Nanobody variants against a bacterial inner membrane protein

An isoleucine sits among the charged and polar side chains of a helix on the target, a bacterial inner membrane protein. That helix, the loop after it and a short strand form the site for the binder, a 118-residue nanobody. Structures and outcomes alike are computed rather than measured, so every statement about binding is a prediction drawn from a modelled interface.

Target sequence: MFKIAIGGQLNKNEIQDCLIKYGAGKITSDIFTDMDAAMKVKNGSFDYYVGACQSGAGGALAMAYALIGRDKCATIANALAQPSEANISQLIDQGKKAFGFTNDRVENSVKALCTVLLAEK

Starting nanobody: QLQLVESGGGLVQAGGSLRLSCTASGSADLMGWFRQGPGKEREFVASIRYSTGKIYYADSVKGRFTISRDNAKNTLYLQMNSLKSEDTAVYYCAAYRAGPSGELLQHWGKGTRVTVSS

Co-folded model of the target and the binder:
Amino acid sequence: MFKIAIGGQLNKNEIQDCLIKYGAGKITSDIFTDMDAAMKVKNGSFDYYVGACQSGAGGALAMAYALIGRDKCATIANALAQPSEANISQLIDQGKKAFGFTNDRVENSVKALCTVLLAEK
Amino acid sequence: QLQLVESGGGLVQAGGSLRLSCTASGSADLMGWFRQGPGKEREFVASIRYSTGKIYYADSVKGRFTISRDNAKNTLYLQMNSLKSEDTAVYYCAAYRAGPSGELLQHWGKGTRVTVSS
């Protein structure tokens, strides 16, 4: 069972609903402020942080940058690129813990993230 | 303890309709339906977020299935139309309620069997 902390600035209910849609009953989540979500991942209570804003970086990941570390954060979708399962798999293998995406990419980003997570052992 | 009781499953011919019900013993933040077909993993069917009324469907059921609720009865419904053989499954009601640690806790019913014959 994966535990996802939802932070960022936008679309938090939509992110949670998509995690339920694509999580196959194996992914749980809770909505926090961006600071609280980052702290839940930093302290190990939650496995991953996700967040959305208009750019997929700043408002989505600001508190994750500060509390989890920039080297553990990645933007997985933005106006220039749809999310990629192969890229997300590589980012998880690299130890990334926090994922940002643009608010117009929420469903696709969550679907791709869930696909990669559900393939994990 | 949140309890969920499904009903309404049965045998139906392809092209037919069934309505599933799920009665909950208390409130939930989000409820939905999952199904598990023979030899398959459990898959999402539909959900409704109670605070906003937002509904999601699996692509395979869009246009054929409708999720709804009766708040007075704490009952969730799934209207299934234009049924196909691939809809044959045990259908599970799911409810998501915030737990003491702040995460949504999943609660599952025991399921109701739907068999679609050709």

Numbering runs sequentially along each chain and follows no antibody scheme. At the start, binder Leu30, Phe44 and Tyr96 gather around the target's Ile20, while binder Arg49 and Tyr56 lie along the same helix. Binder Gln106 rests on the loop, and binder Glu103 and Leu104 meet the strand. Each variant is made from, and compared with, the best design so far, called the reference. All mutations are in the binder.

1. Compared with the reference, the binder carrying Arg49Asn/Gly102His shows a large loss of predicted affinity. Binder Arg49 normally forms a salt bridge with target Asp17, hydrogen bonds to target Gln16 and lies against target Asn13, whereas binder Gly102 only grazes target Asp30. The variant cannot be placed reliably. A short, neutral asparagine probably cannot do the arginine's work, although the two mutations are not separated here.

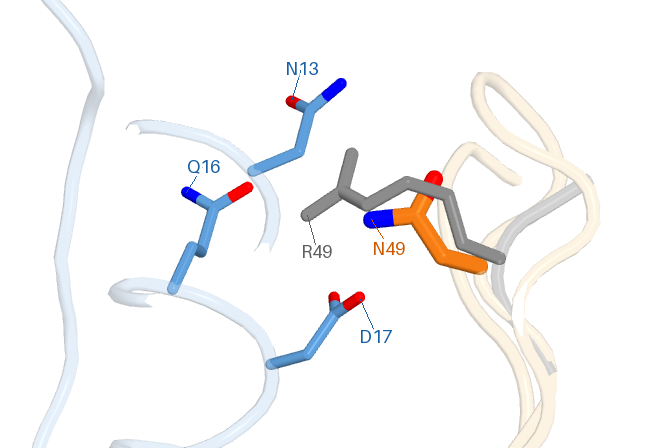
Arg49Asn laid onto the reference pose near target Asn13, Gln16 and Asp17, with the old side chain gray, the new one orange and target residues blue. These views use one predicted model apiece and draw its polar contacts as dashes; the text goes by what most predictions agree on, which may be fewer bonds.

2. Adding Gln106Lys should leave binding about the same. The glutamine rests on target Gly25 and hydrogen bonds to its backbone, while the lysine only brushes that residue. Binder Phe34 also loses contact with target Ala24, and binder Glu103 its backbone hydrogen bond to target Asp30. These contacts appear dispensable in this setting, and the starting design remains the reference.

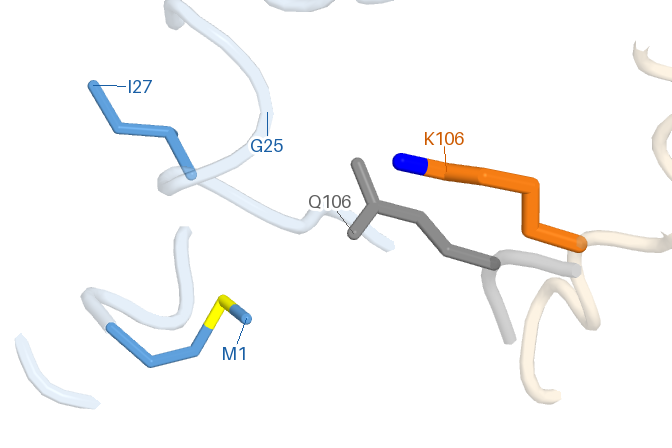
Gln106Lys with target Met1, Gly25 and Ile27.

3. The Arg49Asn/Glu103Leu variant is predicted to bind far more loosely than the reference. It removes the side chains that form salt bridges with target Asp17 and Lys3, respectively, and no dependable binding arrangement emerges. The shared Arg49Asn makes position 49 a suspect here and in variant 1, but the leucine may contribute.

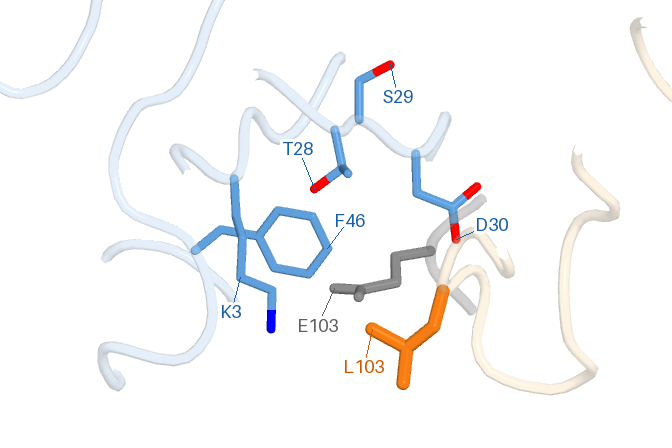
Glu103Leu laid onto the reference pose, with target Lys3, Ser29, Asp30 and Phe46.

4. Predicted affinity for the Gln106His variant goes down. A rigid ring replaces the flexible amide that reaches the backbone of target Gly25, and the binder's placement becomes uncertain. Lysine gives up the same hydrogen bond without a clear cost, so the difficulty may lie in fitting a ring against this loop.

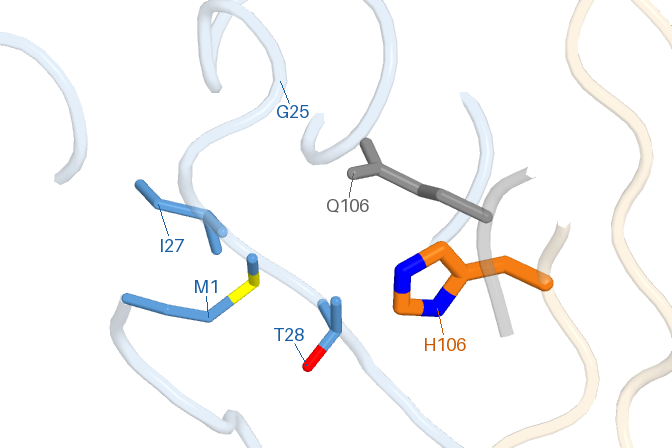
Gln106His with target Met1, Gly25, Ile27 and Thr28.

5. After Glu103Arg, the binder is predicted to bind much more tightly, and this variant becomes the reference. The glutamate pairs with target Lys3 and makes a backbone hydrogen bond to target Asp30. The arginine instead lies against Asp30 and forms a salt bridge with it, despite bringing a positive charge near Lys3. Engaging the aspartate appears to be the better trade. A like-charge approach between binder Lys62 and target Lys21 also disappears, which may help.

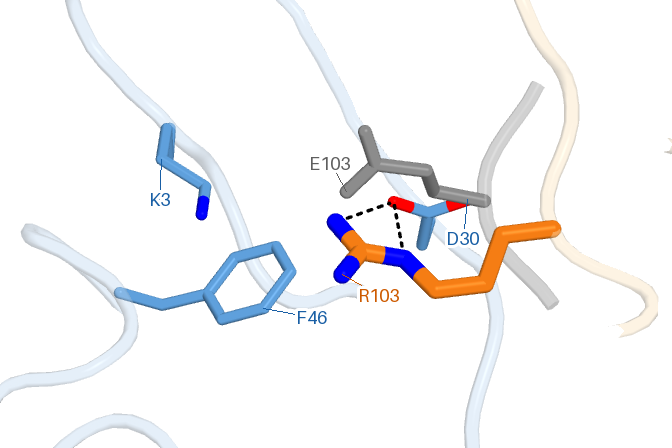
Glu103Arg with target Lys3, Asp30 and Phe46, the earlier binder laid onto the variant's pose.

6. Leu30Val/Ala98Tyr is expected to raise affinity, and both mutations are carried forward. Binder Val30 keeps the leucine's hydrophobic contact with target Ile20. Binder Ala98 has no lasting contact, while the larger tyrosine just reaches target Gln16 and Ile31. Binder Lys62 moves back near target Lys21. These modest changes do not clearly explain the gain, and neither mutation can take sole credit.

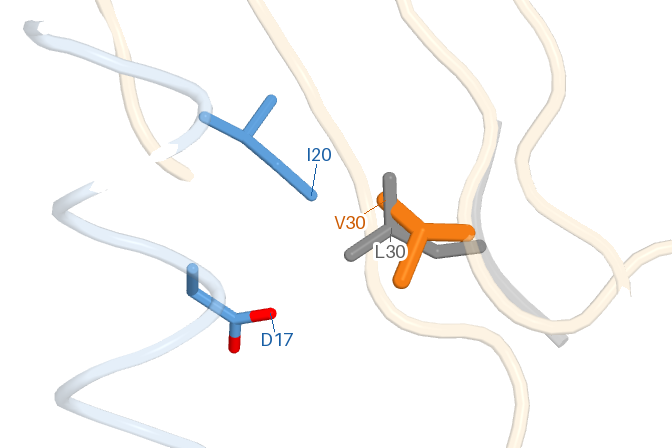
Leu30Val with target Asp17 and Ile20.

7. Against the new reference, the binder carrying Arg49His shows a large loss of predicted affinity. The reference arginine hydrogen bonds to target Asn13 and Gln16 and pairs with target Asp17; with histidine, the model finds no trustworthy placement. This single mutation isolates position 49. Histidine is shorter and mostly neutral, so it probably lacks both the reach and the charge that this polar patch favors.

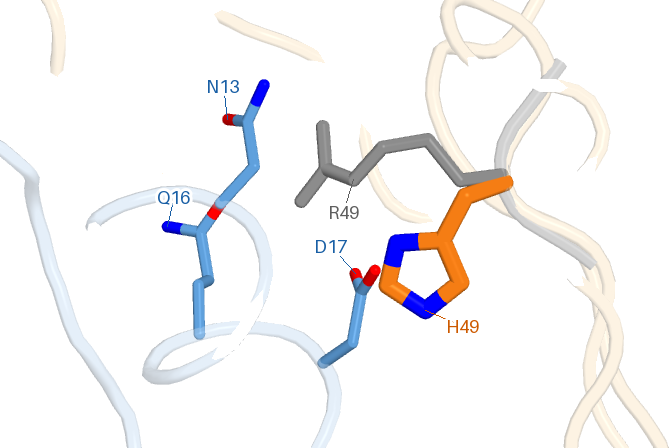
Arg49His laid onto the reference pose, with target Asn13, Gln16 and Asp17.

8. Adding Arg49His/Leu104Gly should make binding much weaker. Binder Leu104 lies against target Gln16 and makes a backbone hydrogen bond to target Asp30, but the glycine holds no steady contact. The nanobody adopts a different pose, with its His49 touching target Gln82 and bonding to that residue's backbone. These new contacts apparently cannot replace the hold on the helix.

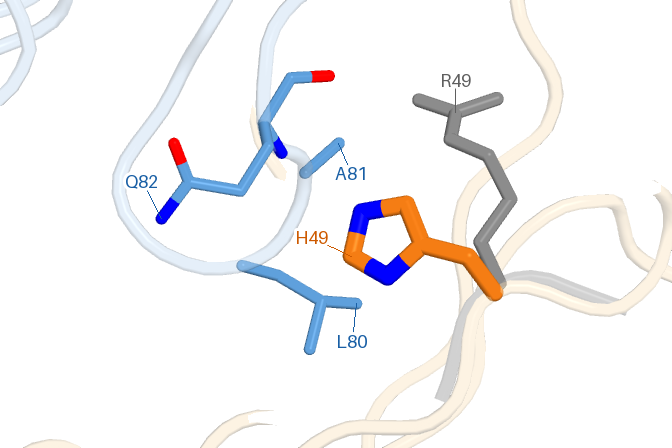
Arg49His with target Leu80, Ala81 and Gln82, the earlier binder laid onto the variant's pose.

9. The Arg49Ser/Leu104Ile variant is computed to be a far looser binder than the reference. No reliable pose is available to inspect. Serine seems too small to span target Asn13, Gln16 and Asp17 as arginine does. Isoleucine keeps binder position 104 hydrophobic but changes its branching, with an effect that cannot be read separately.

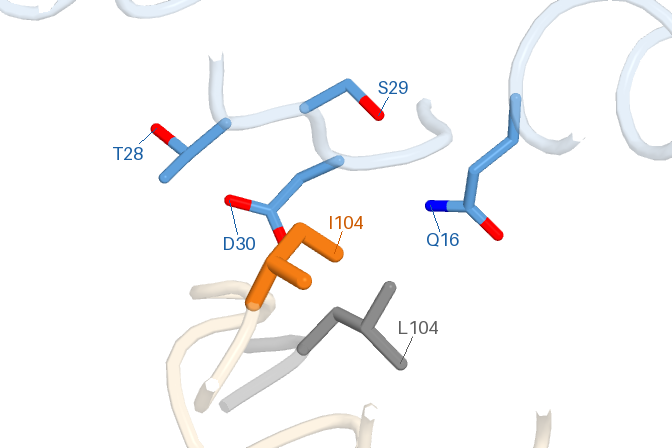
Leu104Ile laid onto the reference pose, with target Gln16, Thr28, Ser29 and Asp30.

10. Predicted affinity for the Arg103Ser variant falls. In the reference, binder Arg103 lies against target Asp30 and Phe46 and forms a salt bridge with the aspartate. Serine offers only a hydrogen bond to Asp30. Removing the positive charge near target Lys3 does not seem to repay the lost packing and charge pairing.

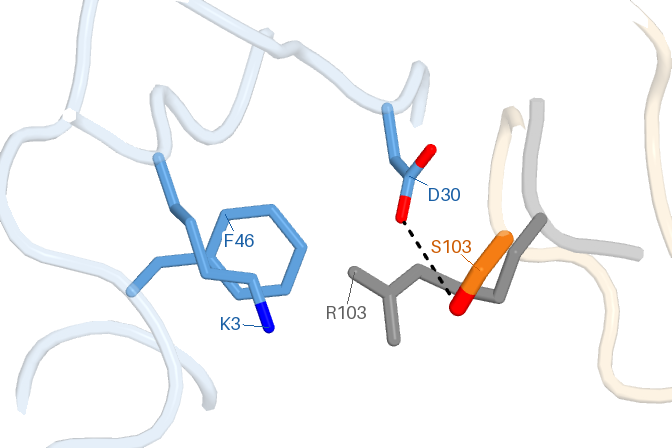
Arg103Ser with target Lys3, Asp30 and Phe46.

11. After Val30Thr/Arg49Tyr, the binder is expected to bind much more loosely. Threonine brings a hydroxyl to the position facing target Ile20, and tyrosine puts an uncharged ring where arginine pairs with target Asp17. The modelled complex is too uncertain to assign new contacts. Either mutation could hurt, but a large hydrogen-bonding group at position 49 does not appear sufficient here.

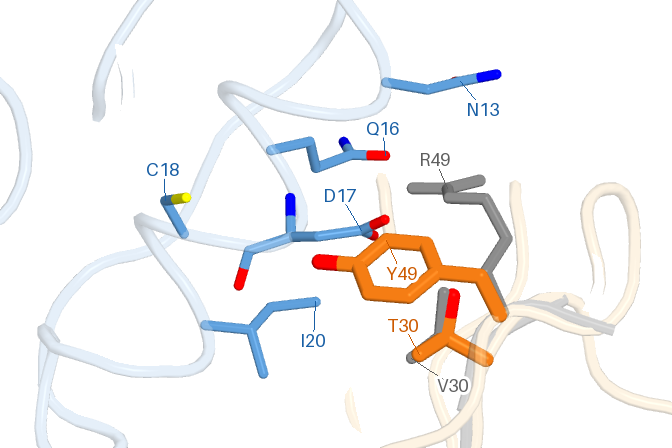
Val30Thr/Arg49Tyr laid onto the reference pose, with target Asn13, Gln16, Asp17 and Ile20.

12. Gly102His/Arg103Ile is expected to lower affinity. Binder His102 skims target Asp30 much as glycine does. Binder Ile103 still lies against that aspartate, but loses the salt bridge and the contact with target Phe46, the likelier source of the decline. The histidine is compatible with a defined pose here, which points further toward Arg49Asn as the trouble in variant 1.

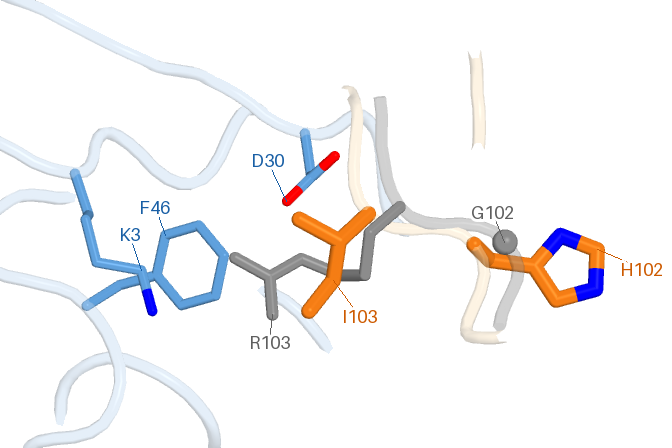
Gly102His/Arg103Ile with target Lys3, Asp30 and Phe46.

13. Relative to the reference, the binder carrying Tyr56Ile/Arg103Lys shows a steep drop in predicted affinity. Binder Tyr56 covers target Asp17, Cys18 and Lys21, and isoleucine no longer reaches the cysteine. Binder Lys103 stays near the like charge of target Lys3 while losing target Asp30 and Phe46. Positive charge alone thus seems not to reproduce the arginine's contacts, though the cost cannot be divided between the mutations.

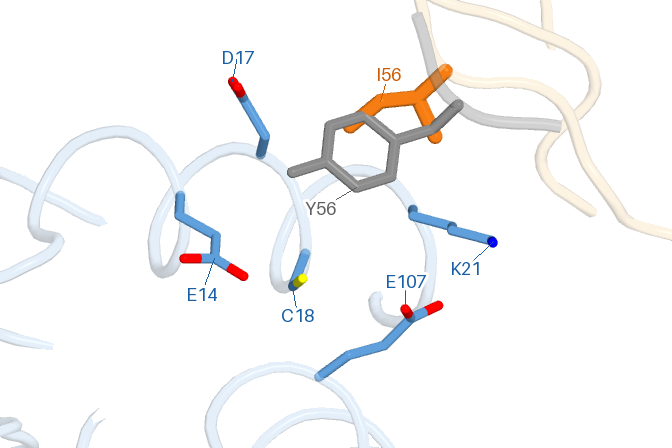
Tyr56Ile with target Glu14, Asp17, Cys18 and Lys21.

14. Adding Arg49His/Tyr96Phe should weaken binding greatly. Phenylalanine retains the ring of binder Tyr96, which lies against target Ile20, yet the variant settles into no convincing pose. Arg49His alone gives a similar result, so this says little about the tyrosine's hydroxyl.

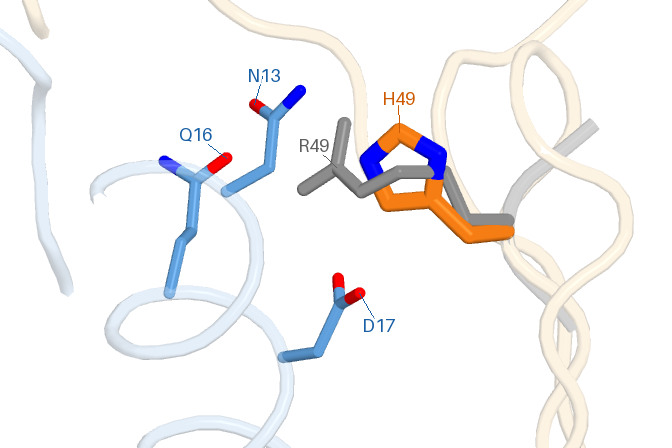
Arg49His of this variant laid onto the reference pose, near target Asn13, Gln16 and Asp17.

15. The Arg49Asn/Tyr96Gly variant is modelled as binding far more loosely than the reference. It removes both the charge that pairs with target Asp17 and a ring that covers target Ile20, and its position on the target is unresolved. Polar and hydrophobic contacts with the helix plausibly suffer together. The reference is still variant 6.

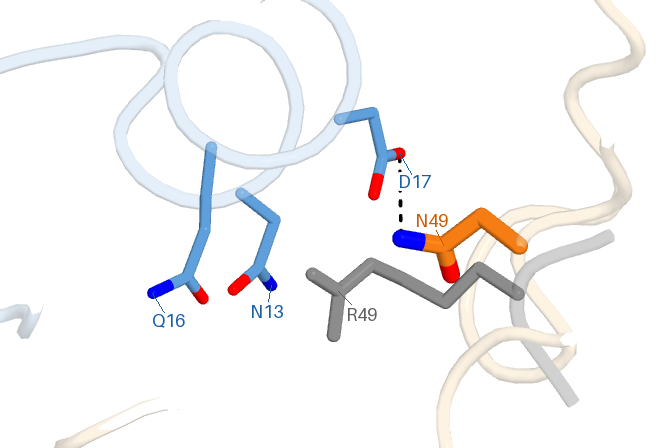
Arg49Asn with target Asn13, Gln16 and Asp17.

16. Predicted affinity for the Val30Ile/Gly99Ser variant goes up, and both mutations are kept. Binder Ile30 meets target Ile20 as valine does, and its extra carbon may fill the space better. Binder position 99 has no lasting target contact before or after, although serine could stiffen the binder's loop. The contacts do not settle which mutation helps.

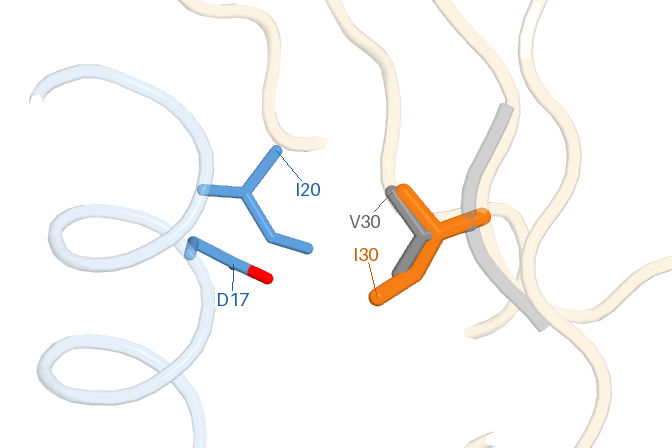
Val30Ile with target Asp17 and Ile20.

The best design overall is variant 16, which differs from the start by Leu30Ile/Ala98Tyr/Gly99Ser/Glu103Arg. It is predicted to bind far better than the starting nanobody, and its interface is modelled with confidence.

Final nanobody: QLQLVESGGGLVQAGGSLRLSCTASGSADIMGWFRQGPGKEREFVASIRYSTGKIYYADSVKGRFTISRDNAKNTLYLQMNSLKSEDTAVYYCAAYRYSPSGRLLQHWGKGTRVTVSS

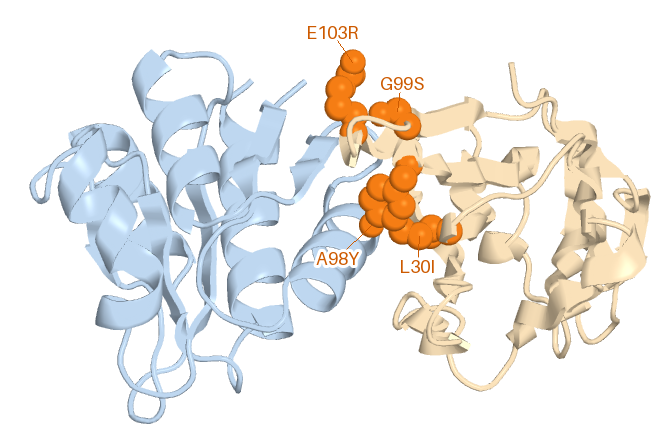
The whole final complex, with the target pale blue, the binder pale orange and the side chains that differ from the start as orange spheres.

On the target's helix, the predictions favor arginine at binder position 49, long enough to hydrogen bond to target Asn13 and Gln16 while pairing with target Asp17. They also favor hydrophobic cover for target Ile20, supplied by binder Ile30, Phe44 and Tyr96. The best design further sets binder Tyr56 against target Asp17 and Lys21, and meets target Gln16 with binder Leu104 and a hydrogen bond from binder Tyr98. None of these supporting residues is tested alone, nor is the salt bridge from binder Glu41 to target Lys26 in the loop.

At the strand, the predictions favor arginine at binder position 103, against target Asp30. Its salt bridge appears in earlier models but only packing remains in the final one, so shape may matter alongside charge. They argue against glutamate or serine at that position, against histidine at binder position 106 and, most consistently, against replacing binder Arg49, since every variant without it is predicted to bind far more weakly.